Student: How does an antibody grip a mostly helical surface where charged side chains surround a few hydrophobic ones? The target is the CRISPR-associated endoribonuclease Cas2 from a Thermoprotei archaeon.

Target: MRVVVVFDIPVGYDWLRDELRERLKDFGGVFLQRSVYEIECDWSVFEKLLRVVESVLRKGAGRVDFIFPCGKCYSGIRVIGGELD

Starting Fv, numbered sequentially along each chain: VH: EVQLQESGPSLVKPSQTLSLTCSVTGDSLSNKAWSWIRKFPGNKLEYMGYIHGDGQASYHPSLKSRISITRDTSKNQHYLQLSSVTTEDTATYYCANGALTYWGEGTLVTVSA VL: DIVLTQSPATLSVTPGDSVSLSCRASQSDQYLVHWYQQKSHESPRLLIKYDSFRESGIPSRFSGSGSGTDFTLSINSVETEDFGMYFCQQDDGGPYTFGGGTKLEIK

Backbone model:
């Protein structure tokens, strides 16, 4: 399944944001844009990801949303503006 | 590439403070977590603690009263201090990154009279 | 705190044998386990992350599995370079805990 991961880590927690990015990459996270990653994984891998994200946020502050687009919804994503980093 | 190197005395007397330095190259200490680990005779590993990117440290509960981890970002170094050592603190001491993917070579510290 | 119990303490094998190393956690459900190899006079080397994710550059003969309280590192067809210490480590955000280790030695 495909999961879009959107996060907001407050100013002053740059080290926590960096850890979260590294953890998302460990799970096959692909950068979409600032504070947005996508992961293709099965449910058992996603449950591990949830535990990891909870442990990261426990060390400080922030919010992480997990969005599960359907196939049609995902293929319909429109990109307007700049170059992706 | 990230490289870590421990330095400090190899012999410390009981009741003294053990002080070690980790020098990091190939990355900046800012916004990163950095760890200390030790290996006892008999091949037992103990995670001692780490320092956060904001300069705050977190320690193993068994060491909390005796341990201090600090950093100097201008020198790209982080430091371990362990007070009131006994012969039970004889170990090889390693520094590592927060994810424990990069480790120093380790330094043997012997505590004896 | 969690205790990680590794067994056996020593495992004597001939190159070409397939082996399994056990790591058992004292508490269930909350732990992800990483596996490290340490050869004589070397620093630990990460092999497996999050129970089963093989680290880049690690040979495919290494694999990890398990859940709950029981975790296993498997080595299919041990090579002479594989002898050394193996440690499991729990990851719950910290403080981390290591198992007591298993020594893999030549028979």
């Amino acid at each position: 399944m495909r999961v879009v991961v959107v996060f907001d880590i407050p100013v002053g927690y740059d080290w926590l944001r960096d850890e979260l990015r590294e953890r998302l990459k460990d799970f096959g996270g692909v950068f979409l844009q600032r504070s947005v990653y996508e992961i293709e994984c099965d449910w058992s891998v996603f449950e591990k990801l949830l535990r990891v994200v909870e442990s990261v946020l426990r060390k400080g502050a922030g919010r992480v949303d997990f969005i599960f687009p359907c196939g049609k919804c995902y293929s319909g994503i429109r990109v307007i503006g700049g170059e992706l980093d | 590439e990230v490289q870590l190197q421990e330095s400090g005395p190899s012999l410390v007397k009981p009741s003294q403070t053990l002080s070690l330095t980790c020098s990091v190259t190939g990355d900046s200490l800012s916004n990163k977590a950095w760890s200390w680990i030790r290996k006892f005779p008999g091949n037992k590993l103990e995670y001692m603690g780490y320092i956060h990117g904001d300069g705050q440290a977190s320690y193993h509960p068994s060491l909390k009263s005796r341990i201090s981890i600090t950093r100097d970002t201008s020198k790209n170094q982080h430091y371990l201090q362990l007070s009131s050592v006994t012969t039970e603190d004889t170990a090889t001491y390693y520094c590592a990154n927060g994810a424990l993917t990069y480790w120093g070579e380790g330094t043997l510290v012997t505590v004896s009279a | 705190d969690i205790v990680l119990t590794q067994s056996p303490a020593t495992l004597s094998v001939t190159p070409g044998d397939s082996v399994s190393l056990s790591c058992r956690a004292s508490q269930s459900d909350q732990y992800l386990v990483h596996w490290y190899q340490q050869k004589s006079h070397e620093s630990p080397r990460l092999l497996i992350k999050y129970d089963s994710f093989r680290e880049s550059g690690i040979p495919s003969r290494f694999s990890g599995s398990g859940s709950g309280t029981d975790f296993t590192l498997s080595i299919n067809s041990v090579e002479t370079e594989d002898f050394g210490m193996y440690f499991c480590q729990q990851d719950d955000g910290g403080p981390y805990t290591f198992g007591g280790g298993t020594k893999l030695e030549i028979k």

Tutor: It has to cover nonpolar surface while giving nearby charges suitable partners. Every structure and effect here is computed, by assessing predicted interfaces, and none is measured.

Student: What about light F53L/D92Y? F53 rests on the target's F27, and D92 grazes its S55 and R58.

Tutor: The variant ranks lower than the start. Light Y92 hydrogen-bonds to target R58 and L53 still meets F27, but leucine may fit there less well than a ring.

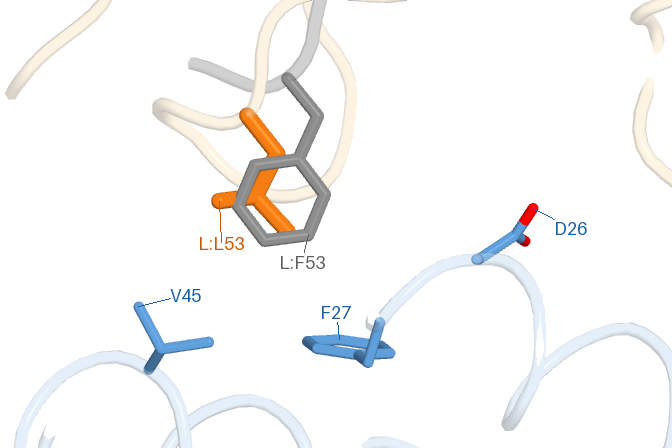
Light F53L near target D26, F27 and V45, with the old side chain gray, the new one orange and target residues blue. In every panel, a dashed line is a polar contact in that particular model; only those that persist from model to model count as bonds in the text.

Student: And heavy Y50W with light K49N? Heavy Y50 skims target K59, while light K49, in the framework, forms a salt bridge with target D26.

Tutor: Predicted affinity decreases sharply, and the model cannot place the antibody reliably. The lost charge or the bulkier ring could be responsible.

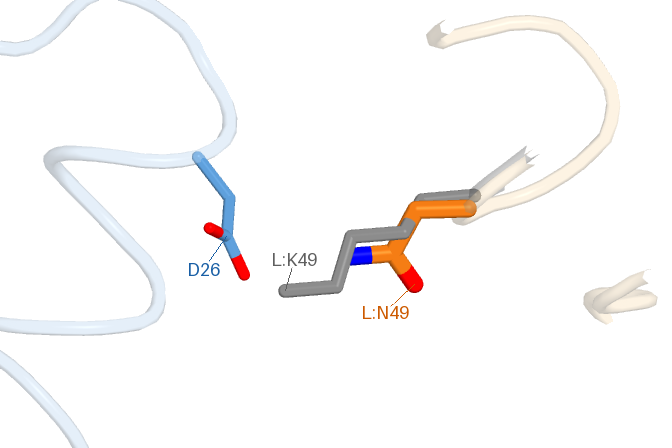
Light K49N beside target D26, overlaid on the earlier pose.

Student: Heavy N31W/H52F with light F53M? The originals touch target D14, W15 and F27, respectively.

Tutor: That comes out behind in the prediction. Heavy F52 keeps W15, and light M53 reaches F27 and V45, but heavy W31 leaves D14 and only brushes D18, a possible cost.

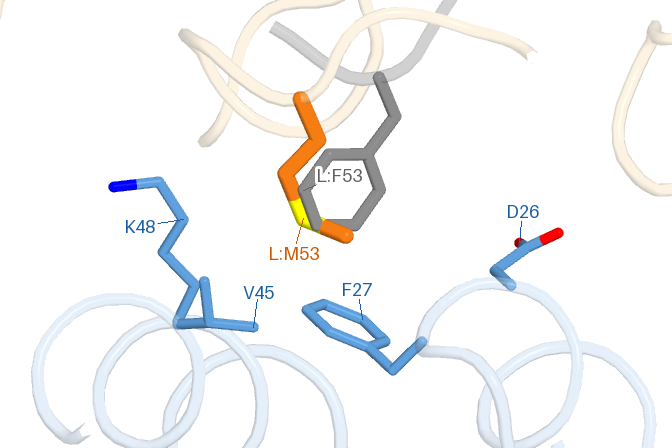
Light F53M among target D26, F27, V45 and K48.

Student: Light K49S/D51E changes the residues bridging to target D26 and K48. What happens?

Tutor: Computed binding goes down steeply. Light E51 pairs with target K48 and R51, but S49 loses D26, the pose shifts, and light Y50 loses hydrogen bonds to R23 and D26. Both variants lacking light K49 fare badly, suggesting it anchors the pose.

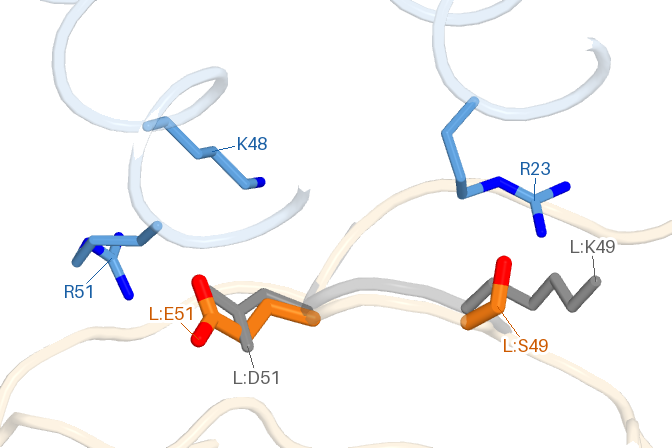
Light D51E/K49S with target R23, K48 and R51, the old binder overlaid on the new pose.

Student: What of heavy G98L with light L32I/D92Y? G98 has no stable contact, L32 touches target K48, and D92 grazes S55 and R58.

Tutor: Predicted affinity increases, making this the running best. Heavy L98 lies against target E19 and K59, and light I32 against R51 and V52. Light Y92 covers R51 and hydrogen-bonds to E54 and R58. Covering the nonpolar stems of charged residues plausibly outweighs light D91's lost salt bridge to R23, though no substitution earns sole credit.

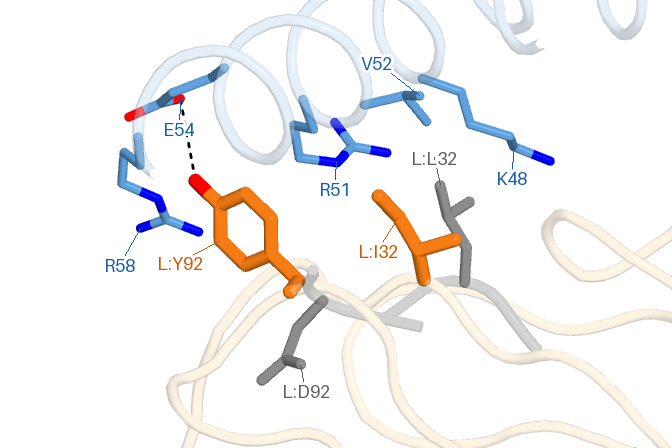
Light D92Y/L32I with target K48, R51, V52, E54 and R58.

Student: Building on that, heavy G53A/L98F with light D91G? G53 skims target W15, L98 touches E19 and K59, and D91 skims S55.

Tutor: It ranks far lower. Heavy A53 meets W15 and F98 keeps leucine's partners, but light I32 loses V52 and Y92 loses a backbone hydrogen bond to R58. Added bulk or a looser light-chain loop might disturb the fit.

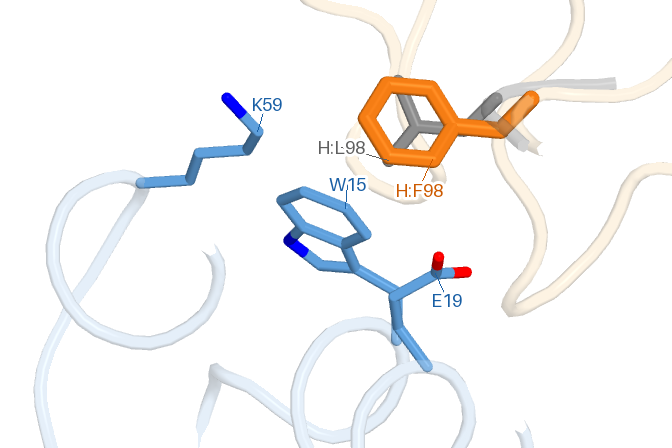
Heavy L98F with target W15, E19 and K59.

Student: Heavy G55D with light Q30S? G55 has no lasting contact; Q30 touches target R51 and makes a backbone hydrogen bond to it.

Tutor: The pair is predicted to be beneficial and joins the running best. Heavy D55 stays off the target, and light S30 still touches R51. New hydrogen bonds link light S52 to target K48 and light D91 to S55, so the gain may be indirect.

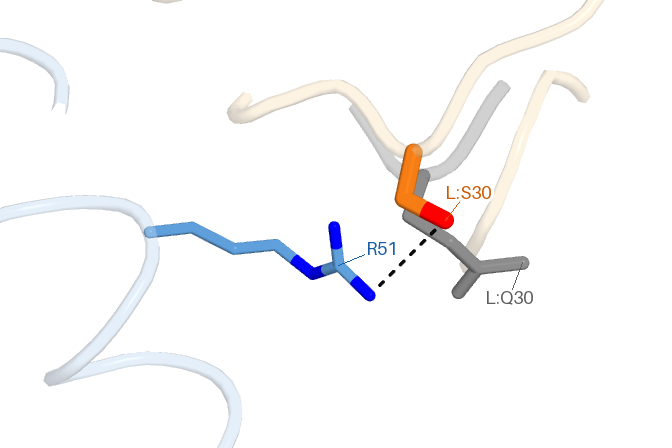
Light Q30S beside target R51.

Student: Heavy D54K with light G94P? D54 brushes target G12, and G94 has no regular partner.

Tutor: Computed binding goes down. Heavy K54 meets G12 and light P94 meets target K59, but light D91 loses a salt bridge to K59 and Y92 leaves R51. Proline may reshape their loop.

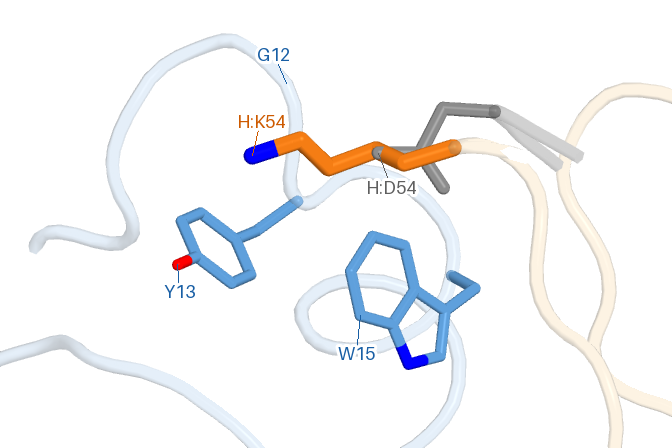
Heavy D54K near target G12, Y13 and W15.

Student: And heavy D54K with light S52D, replacing the serine bonded to target K48?

Tutor: That is predicted to be neutral. Heavy K54 has no stable contact, and light D52 forms a salt bridge with K48. This points to proline as the previous problem, unless the effects here cancel.

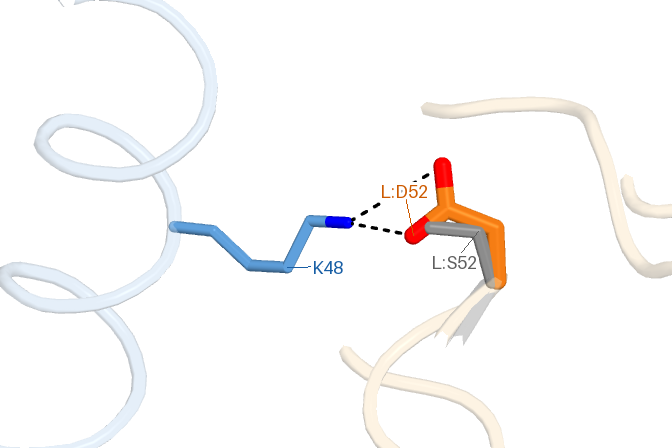
Light S52D beside target K48.

Student: Heavy L29I/A99N with light S52D? L29 is off the interface, A99 grazes target E19 and R23, and S52 bonds to K48.

Tutor: The ranking is essentially unchanged. Heavy N99 also grazes E22, and light D52 bridges to K48, but light D91's bridge to K59 goes, perhaps an even trade.

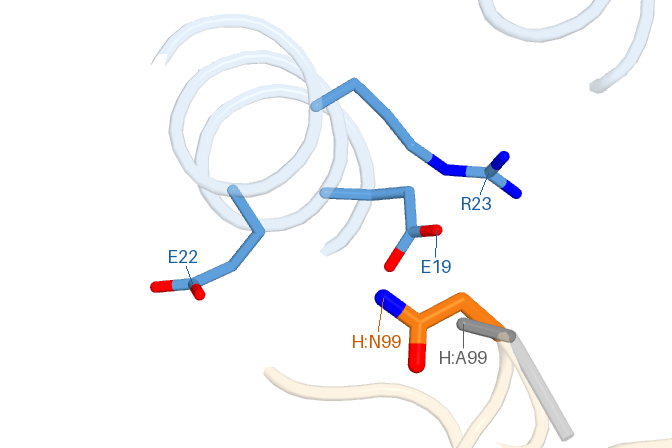
Heavy A99N near target E19, E22 and R23.

Student: Heavy A33M with light Y50Q? A33 touches target W15. Y50 touches R23, D26, F27 and V52, and hydrogen-bonds to D26 and, through backbone, K48.

Tutor: It comes out far behind in the prediction. Light Q50 retains only F27 and V52, probably lacking the ring's coverage. Heavy M33 still meets W15, but heavy Y50 and H52 lose interactions there, so crowding may contribute.

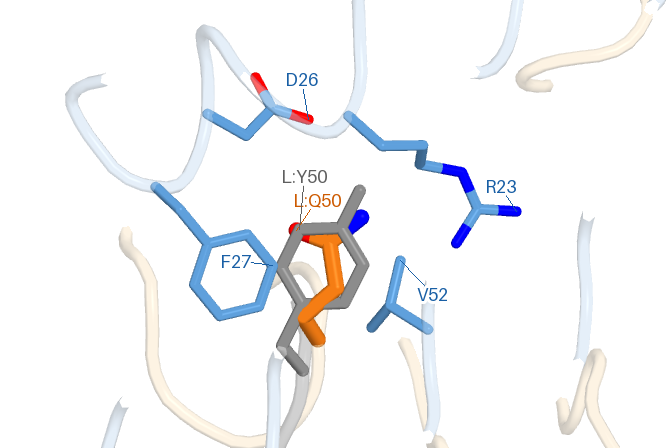
Light Y50Q with target R23, D26, F27 and V52.

Student: Light Y50T/D51Y replaces that same tyrosine and the aspartate against target K48. How does it do?

Tutor: Predicted affinity decreases greatly. Light Y51 touches K48, but T50 keeps only F27 and V52, and light K49 sits near the like-charged target R23. A neighboring ring apparently cannot stand in.

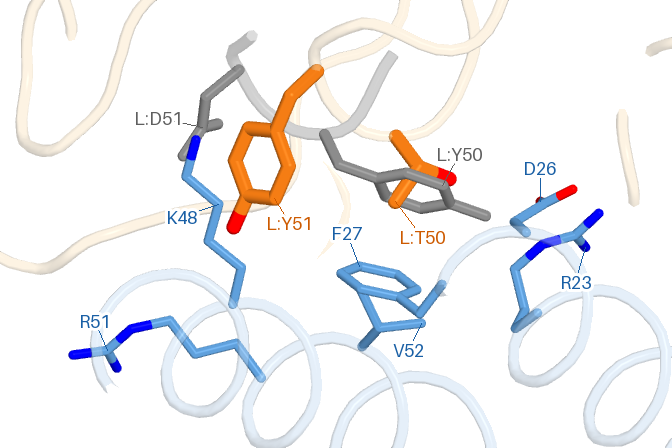
Light Y50T/D51Y with target R23, D26, F27, K48, R51 and V52.

Student: Heavy A99N with light S52D/R54L? A99 skims target E19 and R23, S52 bonds to K48, and R54 has no stable contact.

Tutor: Computed binding stays about level. Heavy N99 remains peripheral and light L54 stays clear. Light D52 bridges to K48, possibly offsetting light D91's lost bonds to S55 and K59.

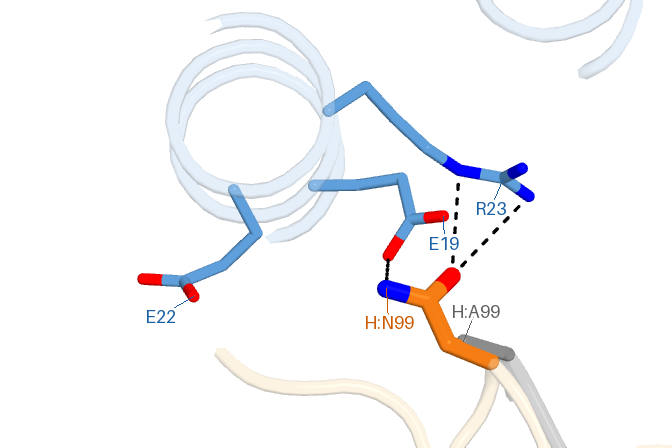
Heavy A99N alongside target E19, E22 and R23.

Student: Heavy N31S with light Y92D? N31 touches target D14; Y92 spans R51, E54 and R58.

Tutor: This is predicted to be deleterious. Heavy S31 trades D14 for a backbone hydrogen bond with W15, and light D92 keeps only the backbone bond to R58. Despite the nearby arginines, a broad ring seems more useful than a negative charge.

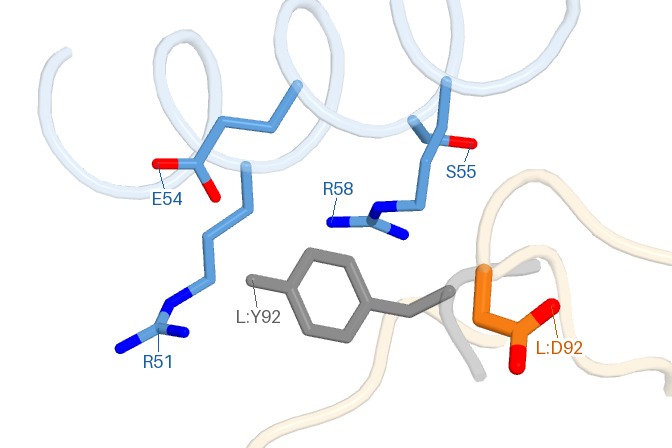
Light Y92D with target R51, E54, S55 and R58.

Student: Heavy N31K with light F53Y, at the contacts with target D14 and F27?

Tutor: The variant ranks lower. Both contacts persist, and heavy K31 adds a backbone hydrogen bond with W15, so the contacts leave the drop unexplained.

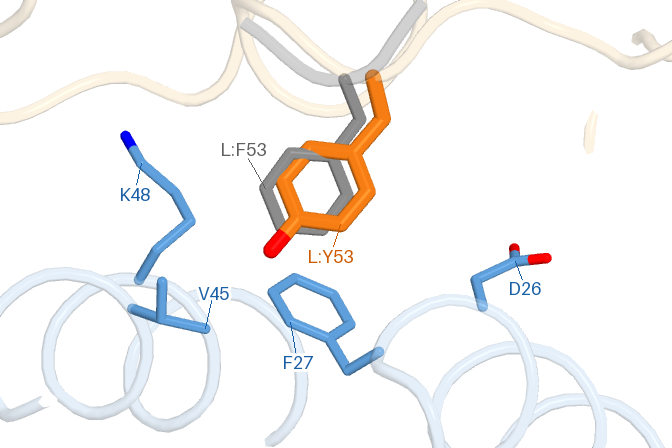
Light F53Y among target D26, F27, V45 and K48.

Student: Heavy D54E with light I32T/F53Y? D54 brushes target G12, I32 covers R51 and V52, and F53 meets F27.

Tutor: Computed binding goes down a long way. Heavy E54 reaches G12, but light T32 moves to K48, and Y53 leaves F27 and only skims D26. The more polar side chains probably suit this hydrophobic patch poorly.

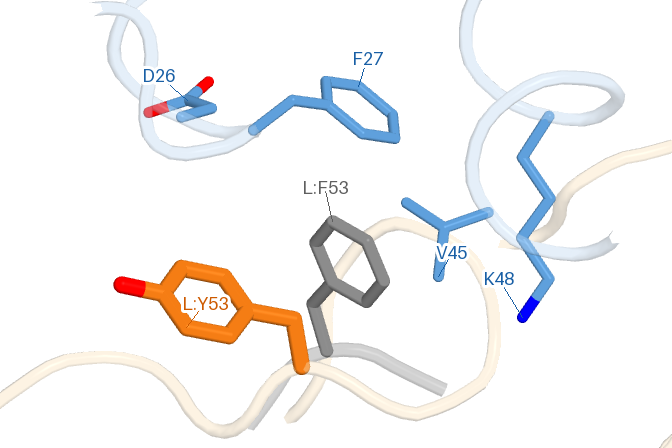
Light F53Y near target D26, F27, V45 and K48.

Student: Heavy N31K/H52M with light Y50V? N31 touches target D14, H52 hydrogen-bonds to W15, and Y50 spans R23, D26, F27 and V52.

Tutor: It ranks much lower. Heavy K31 keeps D14, but M52 touches W15 without the hydrogen bond, and light V50 retains only F27. Hydrophobicity alone seems unable to replace tyrosine's reach and hydroxyl.

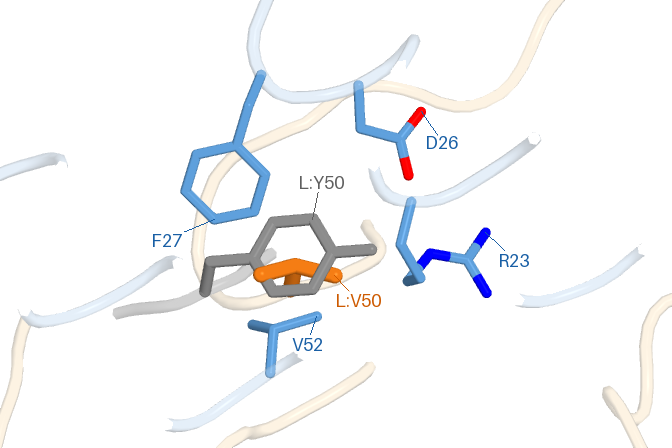
Light Y50V with target R23, D26, F27 and V52.

Student: Which design is best overall?

Tutor: The one carrying heavy G55D/G98L and light Q30S/L32I/D92Y. It ranks higher than the start, with moderate confidence in its predicted interface.

Final sequence: VH: EVQLQESGPSLVKPSQTLSLTCSVTGDSLSNKAWSWIRKFPGNKLEYMGYIHGDDQASYHPSLKSRISITRDTSKNQHYLQLSSVTTEDTATYYCANLALTYWGEGTLVTVSA VL: DIVLTQSPATLSVTPGDSVSLSCRASQSDSYIVHWYQQKSHESPRLLIKYDSFRESGIPSRFSGSGSGTDFTLSINSVETEDFGMYFCQQDYGGPYTFGGGTKLEIK

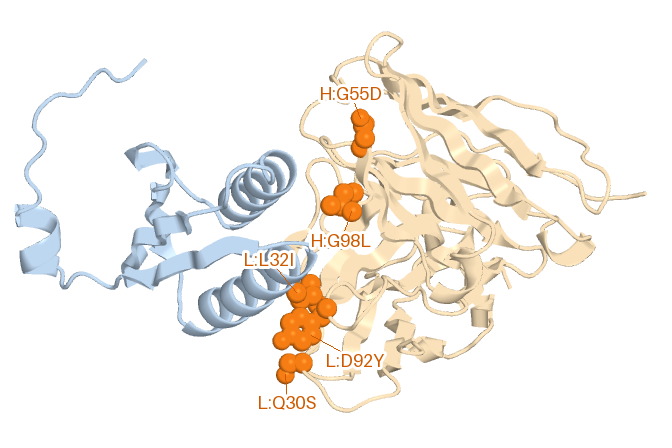
The final complex, target pale blue and binder pale orange, with side chains that differ from the start as orange spheres.

Student: So what does this target want?

Tutor: The predictions favor hydrophobic coverage edged with polar partners, although the substitutions came in groups, so individual roles are inferred. On the light chain, that means tyrosine at 50 across target R23, D26, F27 and V52, a positive charge at 49 for D26, phenylalanine at 53 for F27, isoleucine at 32 for R51 and V52, and tyrosine at 92 along R51, E54 and R58. Light D91 supplies polar bonds to S55 and K59.

On the heavy chain, they favor leucine at 98 against target W15, E19 and K59, with A33, Y50 and H52 around W15 and N31 at D14. Extra salt bridges to K48 bring no evident predicted gain. Avoid shrinking light Y50 or Y92, neutralizing light K49, or making light 32 and 53 more polar, and be wary of added bulk around the target's W15.